# Antibody Fv substitutions against the chaperone NapD

Our target was the chaperone NapD from Aeromonadaceae.

Target sequence: MTEHEWHVASLVVYCRPEHMQAAMDAITRLEGVEVPVSSDQGKLVVAIEGPSKRGVVDAIDRIALLDGILSTTLIYHEFAELEAGEEQQ

Starting Fv, numbered sequentially along each chain: VH: QVQLVQSGAEVKKPGSSVKVSCKASGYISIHHLISWVRQAPGQGLEYLGYIAPGLDITNYNEKFKGRVTITADKSTSTAYMELSSLRSEDTAVYYCARGSYITSLKDNTFVWGQGTMVTVSS VL: DVVMTQSPLSLPVTLGQPASISCRSSQSIVDTTGNNPLNWFQQRPGQSPRRLIYKASTRSSGVPDRFSGSGSGTDFTLKISRVEAEDVGVYYCMQNGQGRYTFGQGTKLEIK

Backbone model:
């Protein structure tokens, strides 16, 4: 119907190890957000996708404010223009 | 185009260690994982762990924690899996695999190495 | 610890007929946006595995469209619409939610 951009980003998230499971649970509740990489050391990689750059930035900001999050660092960002009726997933 | 080439078969005694290498023929990006999976004769696939070499993040299956160590040498595009305190039950083919942890990328390939047979016998 | 249970473990199929393989997780792996970190792998006899499906329903590049994945939460299915001789092998599901990976025990597909 309408053309959209599709944005994909990843960030490294540091949290205290004892808060890591709660943080992953909270992060994965956000729309378009997943945790594809985790360690026992409180380091996570969070992948975000969505139709706009603003939505990706908003998701990063939400993650940074979650309890137990020490820092977030954007490490990768890519976007593409989608054709009408084309969707990622 | 990317190939993962693993080191050759090994025969080990119980109590010893083995270190299997996995060399990628191409560039390994910041968004790649190298995973290690084994398969005992006639059995299914069993996850051991992974490394994100660009980020130096590792993850291990709890069953093997304390016995498995996964490392990478970014300069040679090579990942390593070392399994210590070997037992006969560790006899298996050990595979490495590379994929992207960002699954929505257009170039989302997933490649397996050829496997390395490790035999543990007295 | 998410346990993945496949059924059937052995699946004899007549050429040209459909096949269906089930994978169940011991707890839900779906996130709140409906994404499922569920993969399907194929291992032909004497070969390394290859990925067929990721995110429960997305085919990997080069995988024929007769393969499809579906499901959400705890129940997942791999379907082959018309089995061909080259489809013989063992099929594994794997969940990778929150950076933790576990495999199902495998389903051996054979031509009868």
């Amino acid at each position: 119907m309408t053309e959209h951009e599709w944005h994909v980003a990843s960030l490294v998230v540091y949290c205290r190890p004892e808060h890591m499971q709660a943080a992953m649970d909270a992060i994965t509740r956000l729309e378009g957000v997943e945790v594809p990489v985790s360690s026992d050391q409180g380091k996570l990689v969070v992948a975000i996708e969505g139709p706009s750059k603003r939505g990706v930035v908003d998701a990063i900001d939400r993650i940074a404010l979650l309890d137990g999050i020490l820092s977030t660092t954007l490490i990768y960002h890519e976007f593409a223009e989608l054709e009408a009726g084309e969707e990622q997933q | 185009q990317v190939q993962l080439v693993q080191s050759g078969a090994e025969v080990k005694k119980p109590g010893s260690s083995v270190k299997v290498s996995c060399k990628a023929s191409g560039y390994i990006s910041i968004h790649h994982l190298i995973s290690w999976v084994r398969q005992a004769p006639g059995q299914g696939l069993e996850y051991l762990g992974y490394i994100a070499p660009g980020l130096d993040i590792t993850n291990y299956n709890e069953k093997f924690k304390g016995r498995v160590t996964i490392t990478a040498d970014k300069s040679t595009s090579t990942a390593y899996m070392e399994l210590s305190s070997l037992r006969s039950e560790d006899t298996a083919v050990y595979y490495c695999a590379r994929g992207s942890y960002i699954t929505s990328l257009k170039d989302n390939t997933f490649v397996w190495g050829q496997g390395t047979m490790v035999t543990v016998s007295s | 610890d998410v346990v993945m249970t496949q059924s059937p473990l052995s699946l004899p199929v007549t050429l040209g007929q459909p096949a269906s393989i089930s994978c169940r997780s011991s707890q839900s792996i779906v996130d709140t946006t409906g994404n499922n970190p569920l993969n399907w792998f194929q291992q032909r006899p004497g070969q390394s595995p290859r990925r067929l499906i990721y995110k429960a329903s997305t085919r990997s590049s080069g995988v024929p469209d007769r393969f499809s994945g579906s499901g959400s939460g705890t129940d997942f299915t791999l379907k082959i619409s018309r089995v061909e001789a080259e489809d013989v092998g063992v099929y594994y599901c794997m969940q990778n939610g929150q950076g933790r990976y576990t495999f199902g025990q495998g389903t051996k597909l054979e031509i009868k």

Every structure and outcome here came from computational prediction, and none was measured at the bench.

## Heavy-chain Y101→F

The first candidate, heavy-chain Y101→F, took the hydroxyl off a CDR-H3 tyrosine that lay against target S10, P36, V37 and V45. The predicted change in binding was essentially nil, so the starting design remained our template, the best design so far. Phenylalanine lost S10 but kept the other three, while heavy-chain H31 left target Y76. The ring, resting on proline and valines, probably mattered more than the hydroxyl.

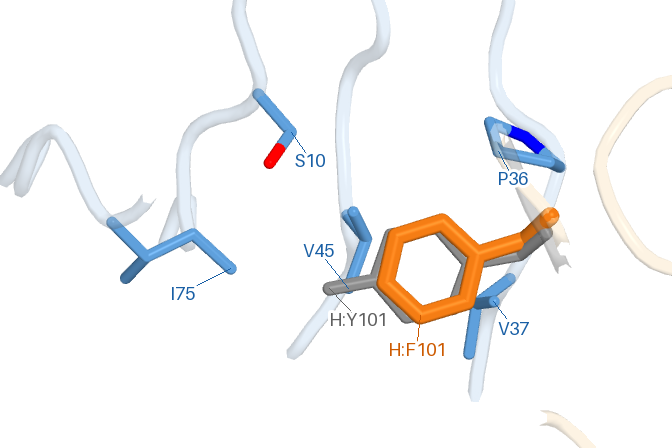
Heavy-chain Y101→F, with the old side chain gray, the new one orange, and target S10, P36, V37, V45 and I75 blue. Only one of the repeated predictions is pictured each time, with dashes for its possible hydrogen bonds; the text counts only contacts that most of the models share.

## Heavy-chain Y50→L / light-chain K55→R

Here two residues changed together. Heavy-chain Y50, in CDR-H2, had touched target V37 and hydrogen-bonded to the S38 backbone; light-chain K55, in CDR-L2, had formed a salt bridge with target E49. With the template as reference, predicted affinity was maintained, and the pair was set aside. Leucine kept V37 without the hydrogen bond, and arginine only grazed E49. Neither polar interaction looked essential, although other contacts also shifted.

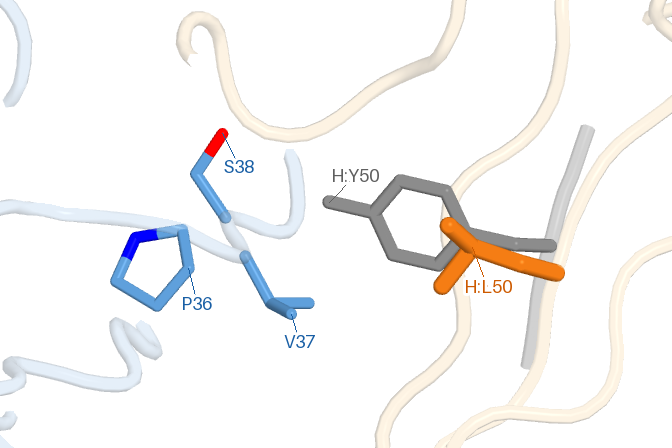
Heavy-chain Y50→L beside target P36, V37 and S38.

## Light-chain N35→T / Q98→N

Light-chain N35, in CDR-L1, had no regular partner. Light-chain Q98, in CDR-L3, hydrogen-bonded to target Q21 and D25, leaned on M24 in the same helix, and bonded through its backbone to V35 and S38. The modelled complex held about as tightly as the template, which stayed in place. Threonine found no partner either, and the shorter asparagine kept only M24 and S38. Apparently the bonds to Q21 and D25 could be spared.

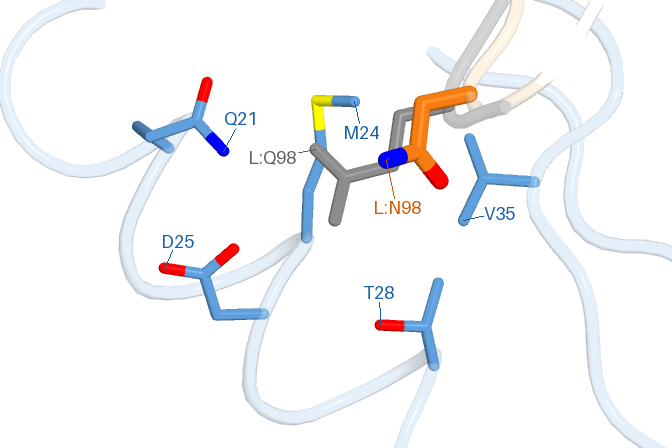
Light-chain Q98→N with target Q21, M24, D25, T28 and V35.

## Heavy-chain Y101→N / light-chain T58→N

This candidate replaced the heavy-chain ring over target S10, P36, V37 and V45, along with a CDR-L2 threonine that brushed target Q89. The predicted strength of binding shrank, and neither substitution was kept. The variant could not be placed reliably on NapD, so its contacts were uncertain. Since phenylalanine had been tolerated, a small polar amide plausibly covered that hydrophobic patch poorly, but the light-chain substitution may have contributed.

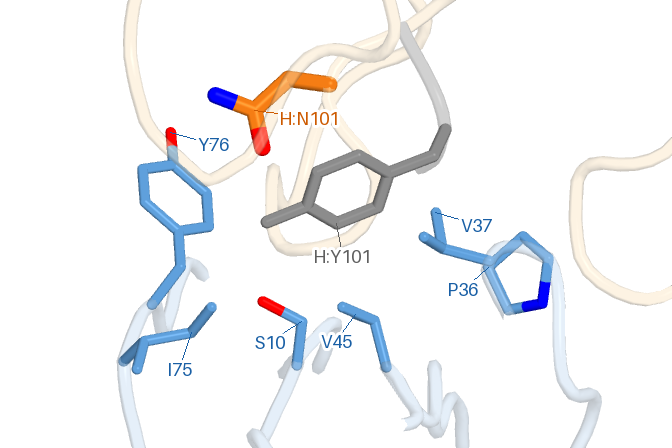
Heavy-chain Y101→N, laid onto the template's pose, with target S10, P36, V37, V45, I75 and Y76.

## Heavy-chain S100→N

Next door in CDR-H3, heavy-chain S100 made no consistent contact with NapD. Its substitution by asparagine was classified, in the prediction, as affinity-enhancing, and this candidate became the template. The asparagine made no consistent contact either, so the contacts did not explain the gain.

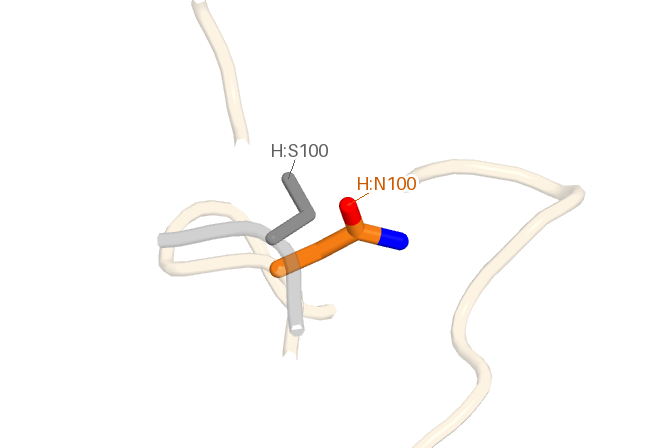
Heavy-chain S100→N, with no target residue near enough to draw.

## Heavy-chain L55→G

In CDR-H2, heavy-chain L55 nestled against target V12 and I75, while its backbone hydrogen-bonded to K43. With glycine there, the computed change in binding was a decrease, and leucine stayed. The backbone bond survived, but both hydrophobic contacts vanished. New packing by heavy-chain I30, A52 and I57 apparently could not make up for uncovering those two strand residues.

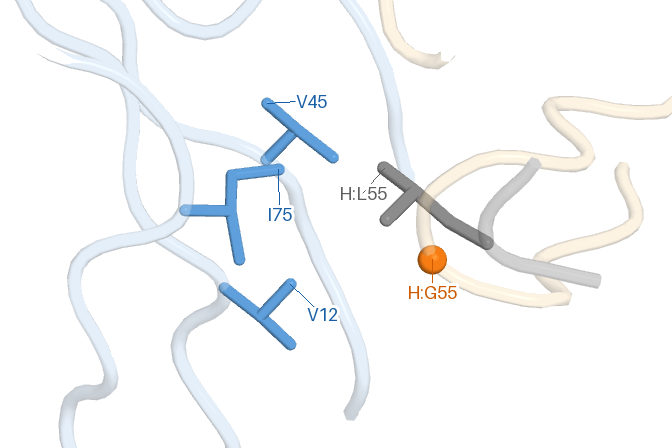
Heavy-chain L55→G with target V12, V45 and I75.

## Light-chain Q98→H

In this template, light-chain Q98 bonded to target Q21, D25 and S38 and rested on M24. Following substitution by histidine, predicted affinity decreased, so glutamine was retained. The ring touched target T28 and made none of the former contacts. Asparagine had also given up Q21 and D25, but had held M24 and S38. The likelier trouble, then, was that a rigid ring could not preserve those two.

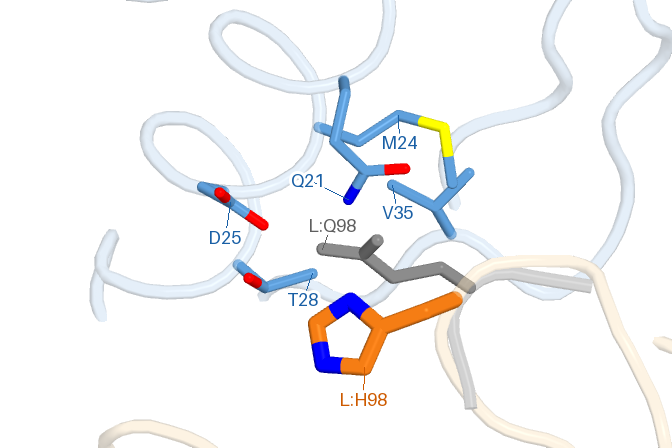
Light-chain Q98→H beside target Q21, M24, D25, T28 and V35.

## Heavy-chain S104→G

Back in CDR-H3, heavy-chain S104 offered a hydrogen bond to target E49. The glycine variant was predicted to bind less tightly than the template and was dropped. Glycine merely skimmed target V8 and E49; elsewhere, heavy-chain I102 gained target S10 and heavy-chain H31 lost Y76. Removing a hydroxyl beside a carboxylate may have cost something, and glycine may also have loosened the loop.

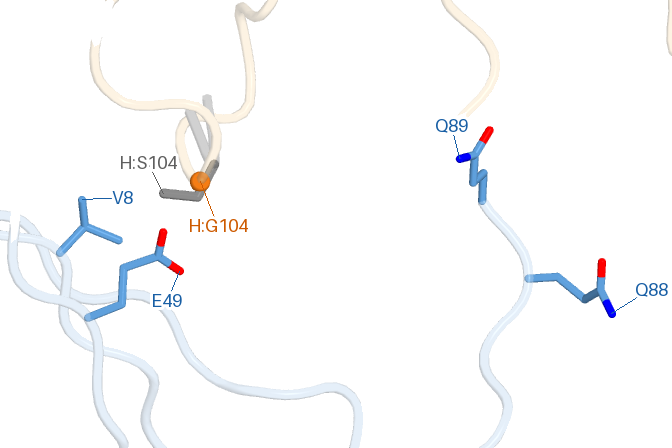
Heavy-chain S104→G with target V8, E49, Q88 and Q89.

## Light-chain D31→Y

Over in CDR-L1, light-chain D31 made only glancing contact with target T28 and V33. For the tyrosine variant, the predicted strength of binding grew markedly, and it became the template.

Tyrosine settled against target T28 and E34 and hydrogen-bonded to the V35 backbone. Beyond it, light-chain T32 gained packing against target L30, heavy-chain I102 met target S10, and heavy-chain N59 added a bond to target S38. Why might tyrosine have suited this spot? It probably spanned a gap that aspartate could not, while removing a negative charge near the acidic E34.

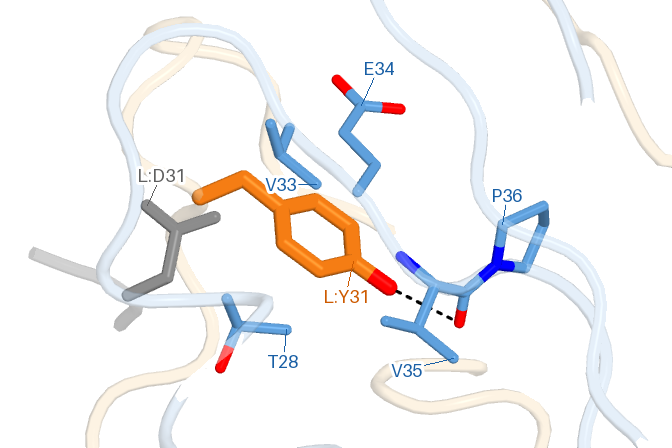
Light-chain D31→Y with target T28, V33, E34, V35 and P36.

## Light-chain V30→L / G97→F

Light-chain V30, in CDR-L1, had no lasting contact with NapD, and light-chain G97, in CDR-L3, just reached target V35. The prediction classed the double substitution as affinity-enhancing, and both changes entered the template. Leucine still had no partner, but phenylalanine lay against target T28, and light-chain Q98 gained a hydrogen bond to that same threonine. Fuller coverage of the helix was a plausible reason, though neither substitution was tried alone.

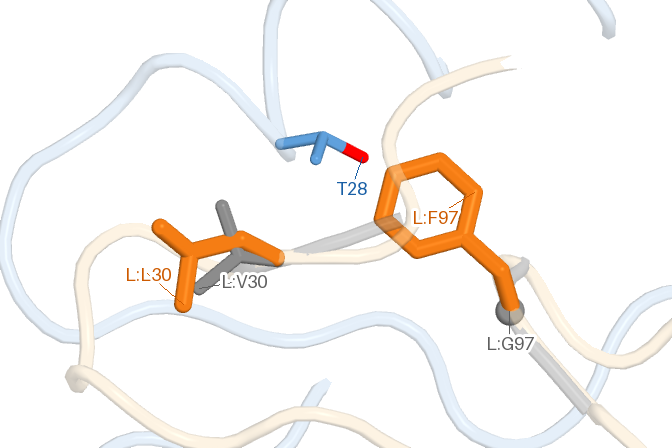
Light-chain V30→L / G97→F with target T28.

## Heavy-chain I102→V

This candidate trimmed one carbon from heavy-chain I102, a CDR-H3 residue that sat against target S10. The computed change in binding was negligible, and the template stood. Valine only brushed target V8, S10 and A47, which suggested that snug packing here contributed little.

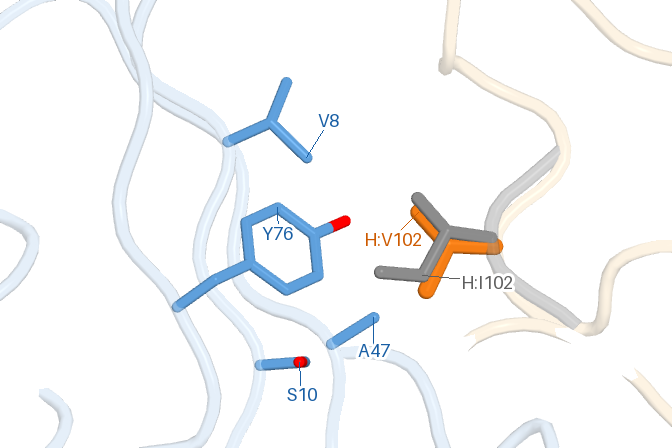
Heavy-chain I102→V with target V8, S10, A47 and Y76.

## Heavy-chain T58→I

Heavy-chain T58, in CDR-H2, lay at the fringe of target S38 and S39. With isoleucine in its place, expected affinity stayed level with the template, and the substitution was not adopted. The contact remained marginal, and heavy-chain N59 lost a hydrogen bond to target S38. The added hydrophobic surface presumably had little to bury itself against.

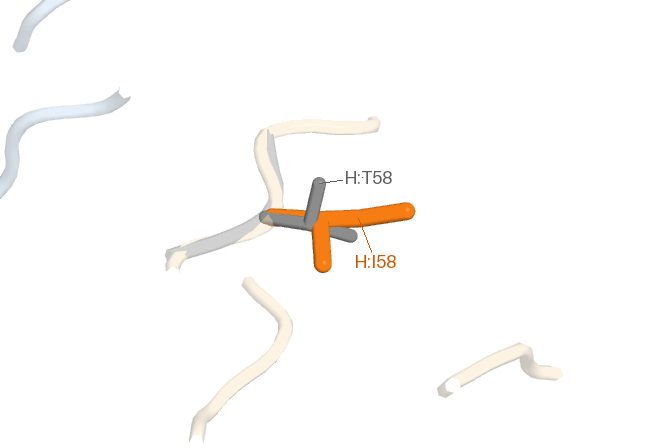
Heavy-chain T58→I, with no target residue within drawing distance.

## Heavy-chain H31→W / light-chain K55→S

Heavy-chain H31, in CDR-H1, rested on target Y76, while light-chain K55 by now only grazed target Q89. The modelled complex held about as tightly as the template, which again stayed. Tryptophan met the same Y76, and serine had no steady partner, so the larger ring seemed to offer little. Light-chain N35 gained contact with target E34, while heavy-chain S104 lost its bond to target E49. That loss hinted that the earlier glycine penalty involved more than this hydrogen bond.

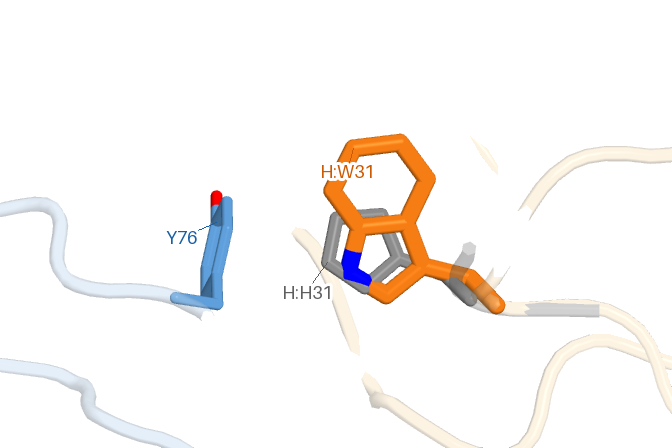
Heavy-chain H31→W beside target Y76.

## Light-chain Y31→R

Here arginine replaced the light-chain tyrosine that covered target T28 and E34 and bonded to the V35 backbone. The predicted strength of binding shrank, and tyrosine stayed. Arginine kept only the packing against E34, and light-chain Q98 lost its backbone bond to target V35. You might have expected a salt bridge with that glutamate, but none appeared. The ring's shape and hydroxyl probably counted for more than opposite charge.

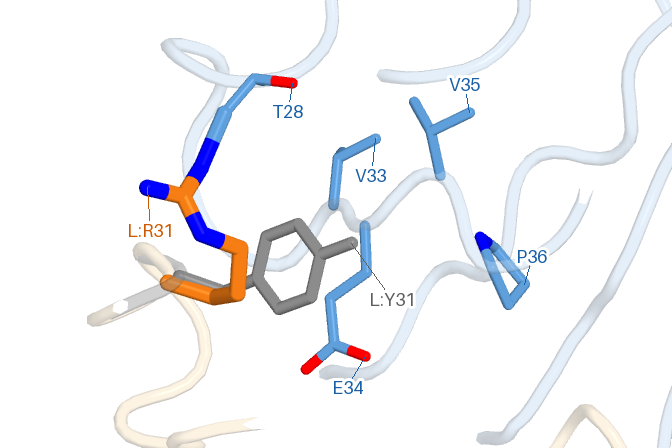
Light-chain Y31→R with target T28, V33, E34, V35 and P36.

## Heavy-chain T58→I / I102→L

This candidate revisited heavy-chain T58, at the edge of target S38 and S39, and heavy-chain I102, against target S10. The pair was predicted to be affinity-neutral and was not carried forward. Both new residues reproduced the old contacts. Taken with the valine result, this suggested that position 102 accepted several aliphatic shapes.

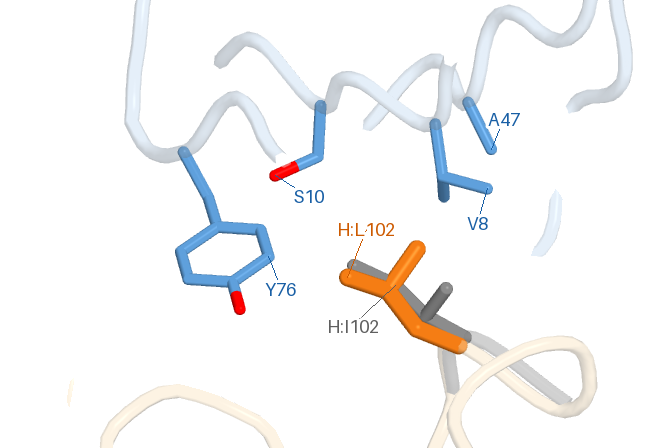
Heavy-chain I102→L with target V8, S10, A47 and Y76.

## Heavy-chain S100→N with light-chain V30→L / D31→Y / G97→F

These four substitutions made up the best design overall, which was predicted to bind far more tightly than the start, with a confidently modelled interface.

Its sequence: VH: QVQLVQSGAEVKKPGSSVKVSCKASGYISIHHLISWVRQAPGQGLEYLGYIAPGLDITNYNEKFKGRVTITADKSTSTAYMELSSLRSEDTAVYYCARGNYITSLKDNTFVWGQGTMVTVSS VL: DVVMTQSPLSLPVTLGQPASISCRSSQSILYTTGNNPLNWFQQRPGQSPRRLIYKASTRSSGVPDRFSGSGSGTDFTLKISRVEAEDVGVYYCMQNFQGRYTFGQGTKLEIK

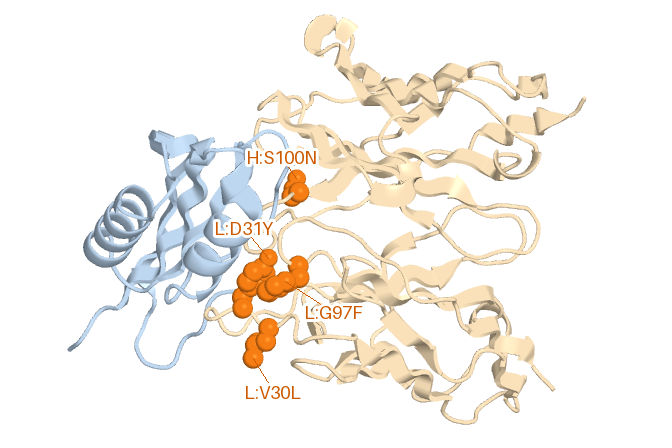
The whole complex, with NapD pale blue, the Fv pale orange, and the side chains that differ from the start as orange spheres.

So what did NapD want from a binder? On the light-chain side, the predictions favored aromatic coverage around target T28. The clearest case was tyrosine at light-chain 31, which also reached target E34 and the V35 backbone. Light-chain F97 was favored in company with light-chain L30. At light-chain 98, either glutamine or asparagine preserved contact with target M24 and S38.

On the heavy-chain side, they favored hydrophobic cover: an aromatic ring at 101 over target P36, V37 and V45, and leucine at 55 against target V12 and I75. They also preferred serine to glycine at heavy-chain 104, near target E49, and asparagine at heavy-chain 100, for no evident reason. Heavy-chain 31, 50, 58 and 102 and light-chain 35 and 55 tolerated the alternatives tried.

The predictions argued against glycine at heavy-chain 55 or 104, histidine at light-chain 98, aspartate or arginine at light-chain 31 and, less certainly, a small polar residue at heavy-chain 101.